# A helical minibinder against a Bacteroidales response regulator domain

Our starting design is an 83-residue minibinder that lays its helices against a response regulatory domain-containing protein from Bacteroidales.

Target sequence: MVKLLLVEDDANLCYIIRGGLEDMIGGYEVTTAADGEEGLKIWKEQHPDVIVSDIEMPVMDGYEMVKRIRELDGDIPILFTSGRVSPKDVVKGYELGVNNYIKKPFLAEELDAHIGALLKLKQGVSAKNESETYRIGESYVFDAAHAILRYLVSGVEKTLTEREAGLLKMLCVKMGEVVKREVILSTFWEKEDDYFASRSLDVFVTRLRKLLIEDEKVQIKTLKGVGISLVCLP

Starting binder: MRRVRRALERFVDLAERVLREGDEREHRDLRAQLAAQIAYGMRRLGLRARGVTYRSIERIARNGELSLEAFRSFVREVRRLLR

Folding the sequences together gives this model.
Amino acid sequence: MVKLLLVEDDANLCYIIRGGLEDMIGGYEVTTAADGEEGLKIWKEQHPDVIVSDIEMPVMDGYEMVKRIRELDGDIPILFTSGRVSPKDVVKGYELGVNNYIKKPFLAEELDAHIGALLKLKQGVSAKNESETYRIGESYVFDAAHAILRYLVSGVEKTLTEREAGLLKMLCVKMGEVVKREVILSTFWEKEDDYFASRSLDVFVTRLRKLLIEDEKVQIKTLKGVGISLVCLP
Amino acid sequence: MRRVRRALERFVDLAERVLREGDEREHRDLRAQLAAQIAYGMRRLGLRARGVTYRSIERIARNGELSLEAFRSFVREVRRLLR
Repeated sequence: MVKLLLVEDDANLCYIIRGGLEDMIGGYEVTTAADGEEGLKIWKEQHPDVIVSDIEMPVMDGYEMVKRIRELDGDIPILFTSGRVSPKDVVKGYELGVNNYIKKPFLAEELDAHIGALLKLKQGVSAKNESETYRIGESYVFDAAHAILRYLVSGVEKTLTEREAGLLKMLCVKMGEVVKREVILSTFWEKEDDYFASRSLDVFVTRLRKLLIEDEKVQIKTLKGVGISLVCLP
Repeated sequence: MRRVRRALERFVDLAERVLREGDEREHRDLRAQLAAQIAYGMRRLGLRARGVTYRSIERIARNGELSLEAFRSFVREVRRLLR
């Protein structure tokens, strides 16, 4: 039983989505919230497995809600629904830690597929153990199984989102080698529109660079037209 | 299938209420969502609508091109088939 928090101010749309997931698909327990403030309250009280939220809502919009959730929980899958999304809106959502976007109108079955993919990816990451620990240069240890990056000099740990951890793991496995852009996109953004996928990758590369900023010998290099590599300079 | 049929009947009830309450502009996005979900449900049940392909309705709704009159006709036909 997947516990889903649906944050949407249109009560009729909530009714359709809930009915689709609970009664046509099955295996969902949907709780609804009409705005981001109510969404935060329910999130704290009920600990859902996944959040699906509109962006534009009264009282508190989806961006502010996600920002506050991510201050406390880097792992819960969050999907935005939107009628129209500018490139800037997509970048903003992913920078705040949103996992996917779904364009309105959509079928409950499409939403279910996206949720299933996100939950399966999370299970895959957590199913592995210490054999998925990677040394990055002299200064970092990356625990891919728990999505934790440790800077050895300070002992500071940062928790990565599942997609950030997956991408960093792929780069670690191929340390010093170029991973083709097409492989990265097909692995992590297979079901998304090519435009969104390409923009999302650029955002995630930038975020990984910031996470690795403490050691200037560790670099993520872009080979234009080819791909991306993680390298450790002598 | 009984859960799918019941959910579909509830969506048709909502569609009929929306038709009584809204003008062309007010419920456009909701009508598109309803049409798409209803068309999918009808295909799952294997019910055939006269003069309507569910795939066409779904596509037209997703593109924002479903007129109020087309929606009304679609809902009326679906209600007839569910009885």

Binder helix 1 runs along a target helix: V4, A7, F11 and L14 cover the target's N12, Y15, I16, G19, D23 and M24, while R3 and R10 form salt bridges with D23. On helix 2, Q33, Q37 and Y40 reach the target's stretch from P105 to E109. Helix 3 adds a salt bridge from R62 to the target's E110.

The structures and binding effects we discuss are all predictions, and they may be mistaken. We compare each variant with the parent, the best design up to that point.

## The target helix and its neighbouring loop

We begin with R10->E/L14->Y, and the modelled interface deteriorates. Y14 adds a hydrogen bond to the target's N12, but E10 gives up the arginine's hydrogen bond to Y15 and salt bridge with D23. Putting an acid near D23 may be costly, though the edits are not separated.

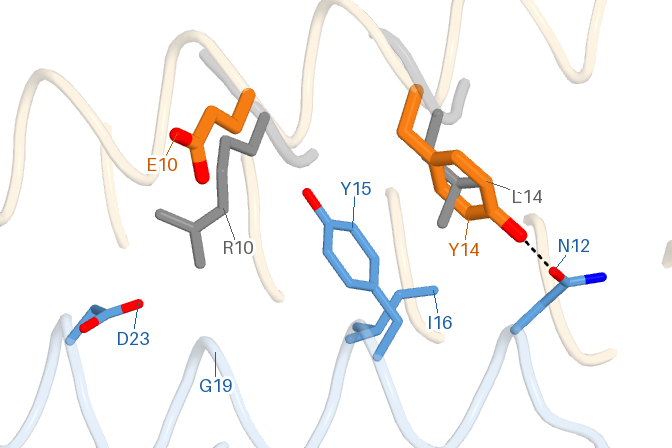
L14->Y and R10->E near target N12, Y15, I16 and D23, with old side chains gray, new ones orange and target residues blue. These views use one predicted model apiece and draw its polar contacts as dashes; a bond that most other predictions lack is treated as absent in the text.

Q33->Y leaves the modelled interface about level. The glutamine's hydrogen bond to the backbone of target F106 goes, while the ring gains packing against K104 and F106. The changes may offset each other, and we keep the parent.

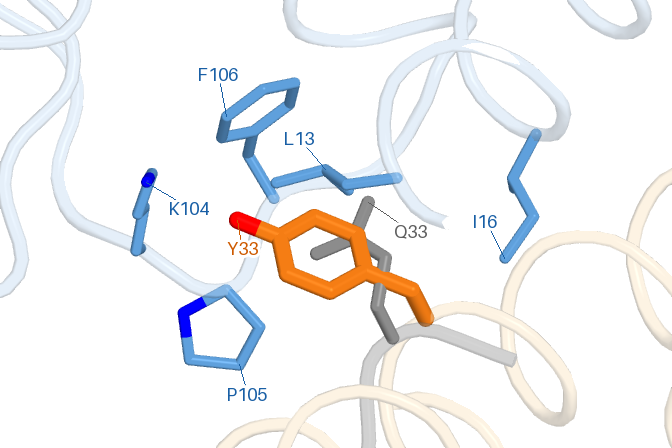
Q33->Y among target L13, I16, K104, P105 and F106.

With Q33->E/R44->Q, the modelled interface deteriorates. E33 still bonds to the target's F106 backbone but leaves I16, and the shorter Q44 loses the hydrogen bond to the M24 backbone. Binder Q37 also lets go of target M24 and A108, so the cost may be spread along helix 2.

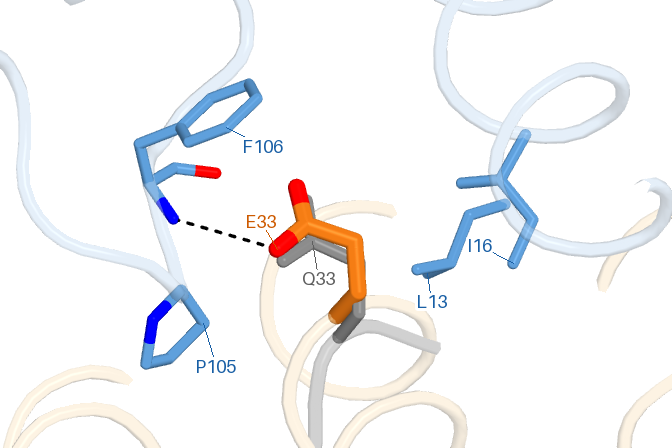
Q33->E beside target L13, I16, P105 and F106.

F11->Y/A61->L also makes the modelled interface deteriorate. Y11 retains the ring's packing and adds hydrogen bonds to the target backbone at I16 and G20, while L61 settles against P105. Binder Q37 loses target M24, but these mostly added contacts offer no clear explanation.

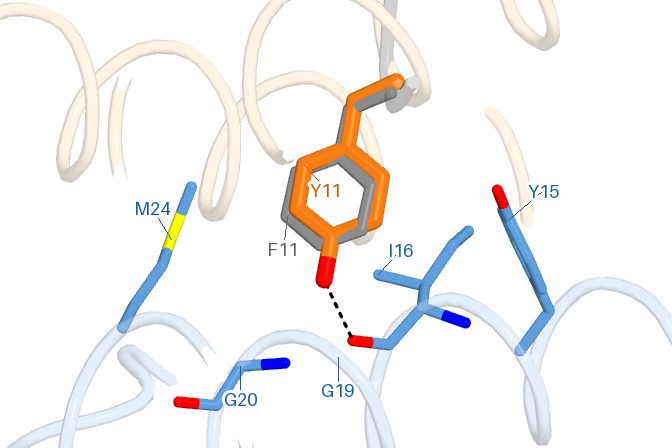
F11->Y with target Y15, I16, G19, G20 and M24.

Next is F11->K/Y40->F, where the modelled interface deteriorates sharply. K11 makes no lasting contact, F40 keeps target L107 but loses E109, and the binder shifts, taking its R10 and L14 off the target's Y15. Replacing a ring with a charge on a greasy surface is a plausible cause, although Y40 changes too.

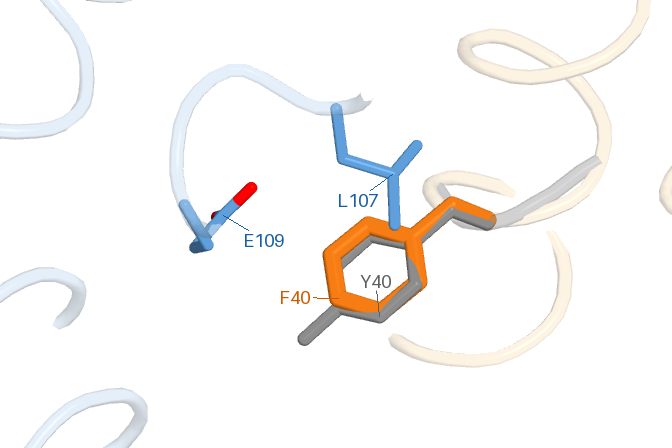
Y40->F near target L107 and E109, with the old binder laid onto the new pose.

R10->Y alone brings a severe deterioration of the modelled interface. The binder can no longer be placed reliably, so we cannot describe new contacts. Tyrosine lacks the charge that paired with the target's D23, which suggests that this pairing helps position helix 1.

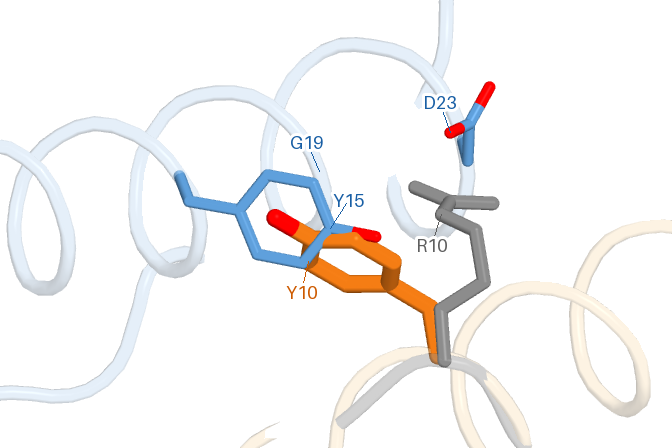
R10->Y near target Y15, G19 and D23, with the variant laid onto the earlier design's pose.

For F11->R/Q33->Y, the modelled interface deteriorates greatly. R11 only grazes the target helix, and binder R10 loses target Y15, while Y33 packs from L13 across to F106. Since Q33->Y alone was neutral, suspicion falls on the loss of the ring at position 11.

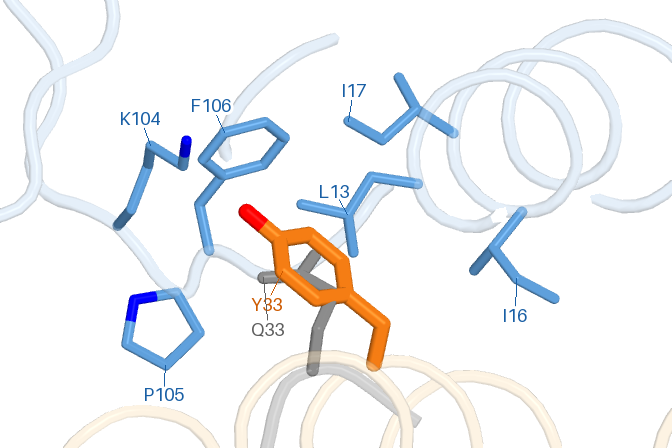
Q33->Y with target L13, I16, I17, K104, P105 and F106.

## Around the target's K104 and the helix face

With D29->E/M42->A, the modelled interface improves. D29 had no steady partner, whereas glutamate, one carbon longer, packs against the target's K104 and forms a salt bridge with it. Binder L30 gains target L13 and I16, although Q33 loses I16 and Q37 its bond to A108.

Position 42 holds no steady target contact before or after. The salt bridge is the natural explanation, but neither edit is tested alone. Both carry forward in the new parent.

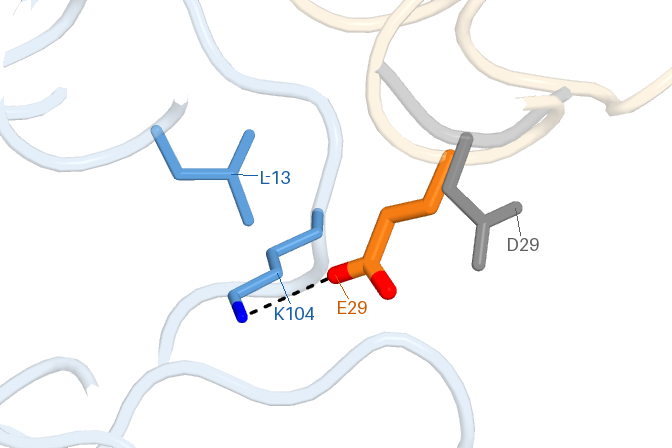
D29->E beside target L13 and K104.

On this parent, L14->F makes the modelled interface deteriorate. The ring meets the same target residues as leucine, N12, Y15 and I16, but binder R10 stops packing on Y15. Extra bulk may disturb that neighbour, which would also fit the earlier variant carrying Y14.

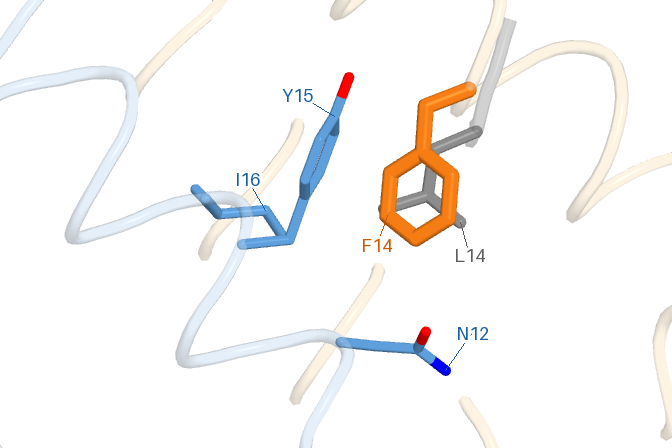
L14->F against target N12, Y15 and I16.

Now F11->Y is tried by itself, and the modelled interface deteriorates steeply. Again the packing survives and hydrogen bonds form to the target's I16 and G20 backbone. The contacts do not explain the loss; perhaps burying a hydroxyl costs more than those bonds return.

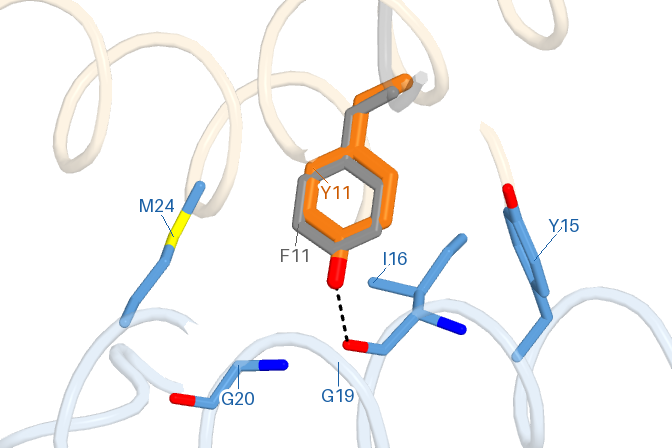
F11->Y facing target Y15, I16, G19, G20 and M24.

## Beside the target's P105

A61->L leaves the modelled interface essentially unchanged. Leucine packs on the target's P105, which alanine only brushed, but binder L14 and L30 lose target I16 as Q33 and Q37 make new contacts with it. The parent stays, and this result points toward Y11 as the liability in their earlier pairing.

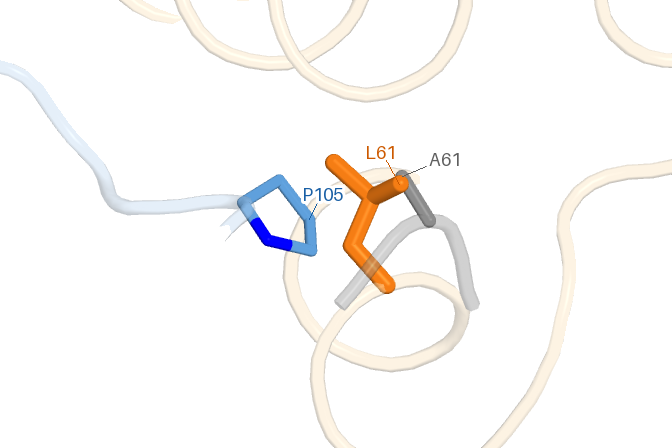
A61->L next to target P105.

After A32->L, the modelled interface holds steady too. Alanine already packs on the target's P105, and leucine finds no further partner. The added carbons apparently cover little that is useful, and the edit is not kept.

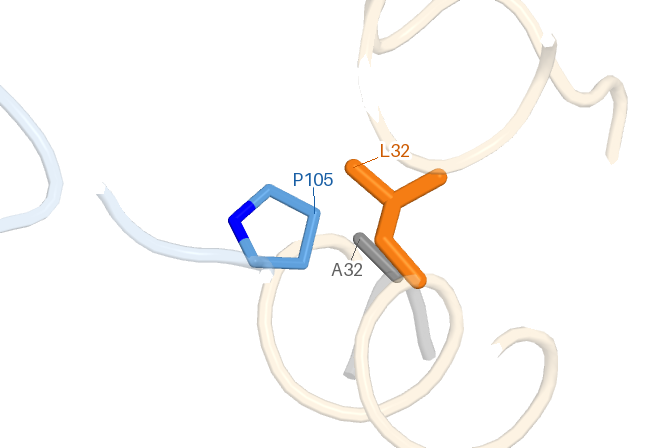
A32->L next to target P105.

## Helix 1 against the target's G19 and M24

A7->L causes the modelled interface to deteriorate badly. Alanine lay against the target's M24, and leucine reaches G19 as well. Binder F11, however, loses both of those residues, so the larger side chain seems to take space the ring needs.

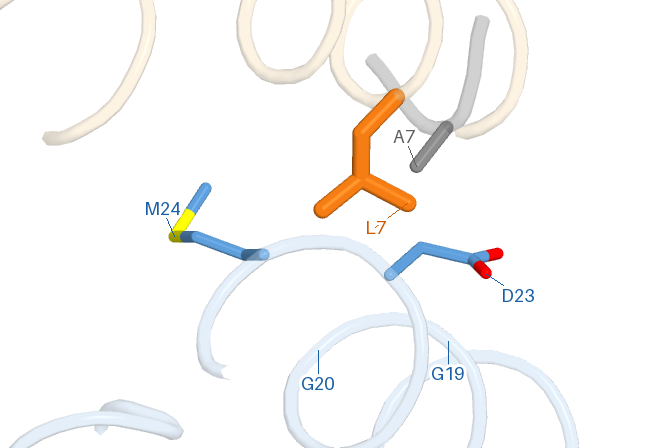
A7->L near target G19, G20, D23 and M24.

With F11->W/L30->I, we see another large deterioration of the modelled interface. W11 gains the target's G20 but leaves Y15, and I30 trades I16 for the target's D10. Binder A7 and Q37 both lose target M24. Tryptophan may be too large here, though isoleucine could share the blame.

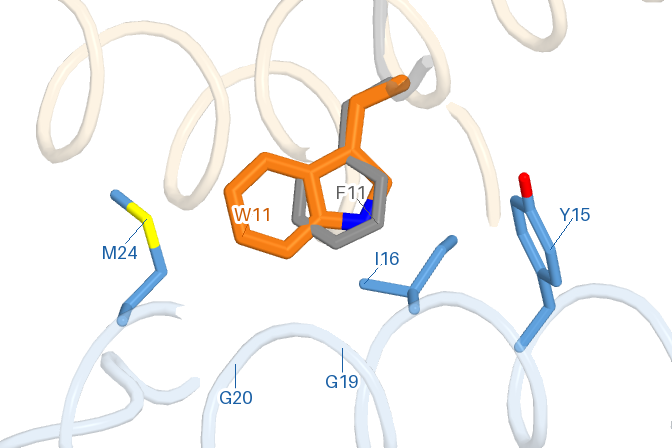
F11->W with target Y15, I16, G19, G20 and M24.

Under V4->L/F11->L, the modelled interface deteriorates drastically. The binder adopts a different pose, with L4 off the target's M24 and L11 making only glancing contact with I16 and L107. Hydrophobicity alone may not replace a flat ring, but the edit at position 4 clouds that reading.

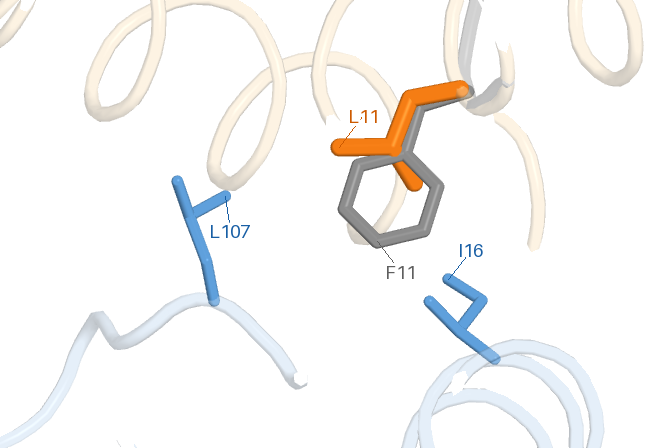
F11->L near target I16 and L107, with the old binder laid onto the new pose.

## The target's P105 to L107 loop and the adjoining helix

A36->M improves the modelled interface. Alanine scarcely reached the target's F106 and L107, whereas methionine packs on both and on P105. Binder Q37 loses target M24 but gains hydrogen bonds to the I16 and A108 backbone, and Y40 picks up A108.

A long, flexible, nonpolar side chain appears to fill space left open along this hydrophobic loop. This variant becomes the parent.

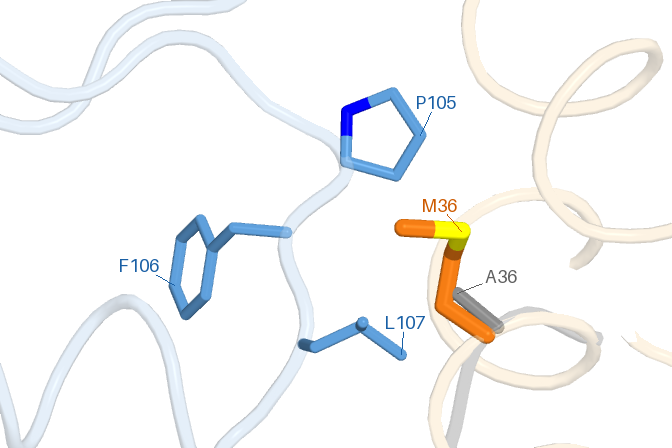
A36->M against target P105, F106 and L107, with the old binder laid onto the new pose.

For R10->L/F11->L, the modelled interface deteriorates heavily. The pose changes: L10 sits on the target's M24, the arginine's contacts with Y15 and D23 are gone, and L11 hardly meets I16 and L107. Losing the charge and the ring together probably leaves helix 1 poorly located.

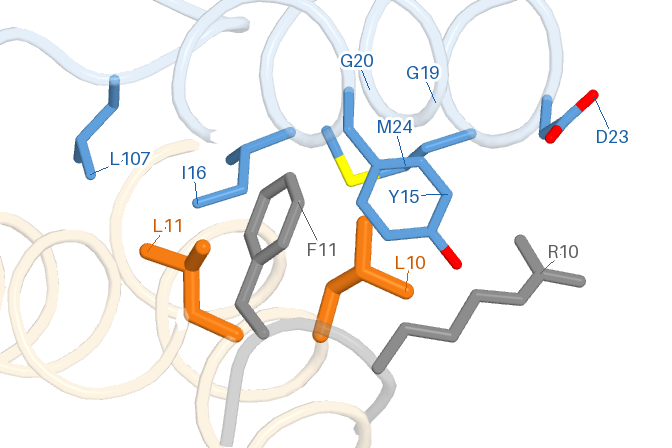
F11->L and R10->L with target Y15, I16, G19, G20, D23, M24 and L107.

F11->Y on this parent makes the modelled interface deteriorate. The same packing remains, and the same hydrogen bonds to the target's I16 and G20 backbone appear. Those contacts again fail to account for the result, which is consistent with a penalty for burying the hydroxyl.

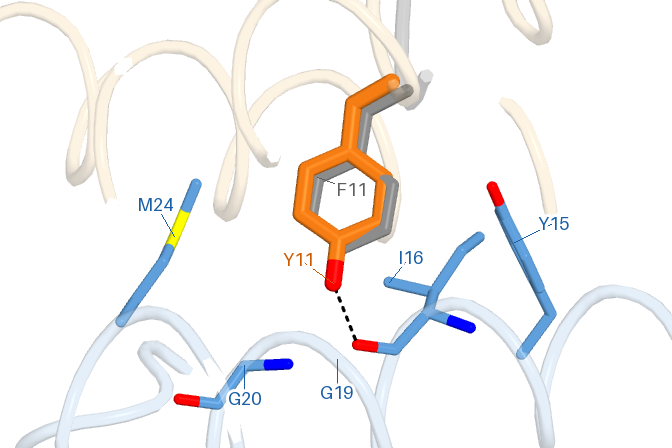
F11->Y beside target Y15, I16, G19, G20 and M24.

## What this target wants

The best design overall carries D29->E/A36->M/M42->A. Its modelled interface improves on the starting one and is predicted with confidence.

Final binder: MRRVRRALERFVDLAERVLREGDEREHRELRAQLAMQIAYGARRLGLRARGVTYRSIERIARNGELSLEAFRSFVREVRRLLR

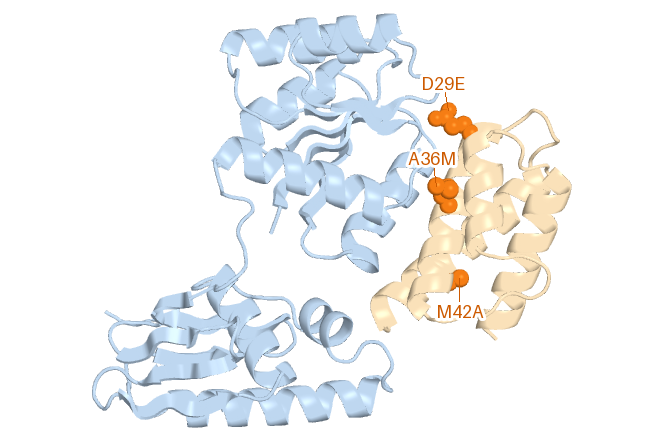
The final complex, with the target pale blue, the binder pale orange and side chains that differ from the start as orange spheres.

On helix 1, the predictions favor phenylalanine at binder position 11, covering the target's Y15, I16, G19 and M24. Every variant replacing it fares worse, although only tyrosine is tested alone. Around it, they favor a small alanine at 7, leucine at 14, and arginine at 10 to pair with the target's D23.

On helix 2, they favor methionine at 36 against the target's P105 to L107 and, less certainly, glutamate at 29 reaching K104. Binder Q33, Q37 and R44 supply hydrogen bonds to the target backbone, though tyrosine is tolerated at 33. Binder L30, L34 and Y40 add packing, while R43 and helix 3's R62 pair with the target's E109 and E110.

The predictions argue against crowding the F11 ring, giving it a hydroxyl or replacing it with a charge, and against removing the positive charge at position 10. Leucine at 32 or 61 brings no predicted gain. Added bulk looks useful where it covers open target surface without displacing the contacts that hold the binder in place.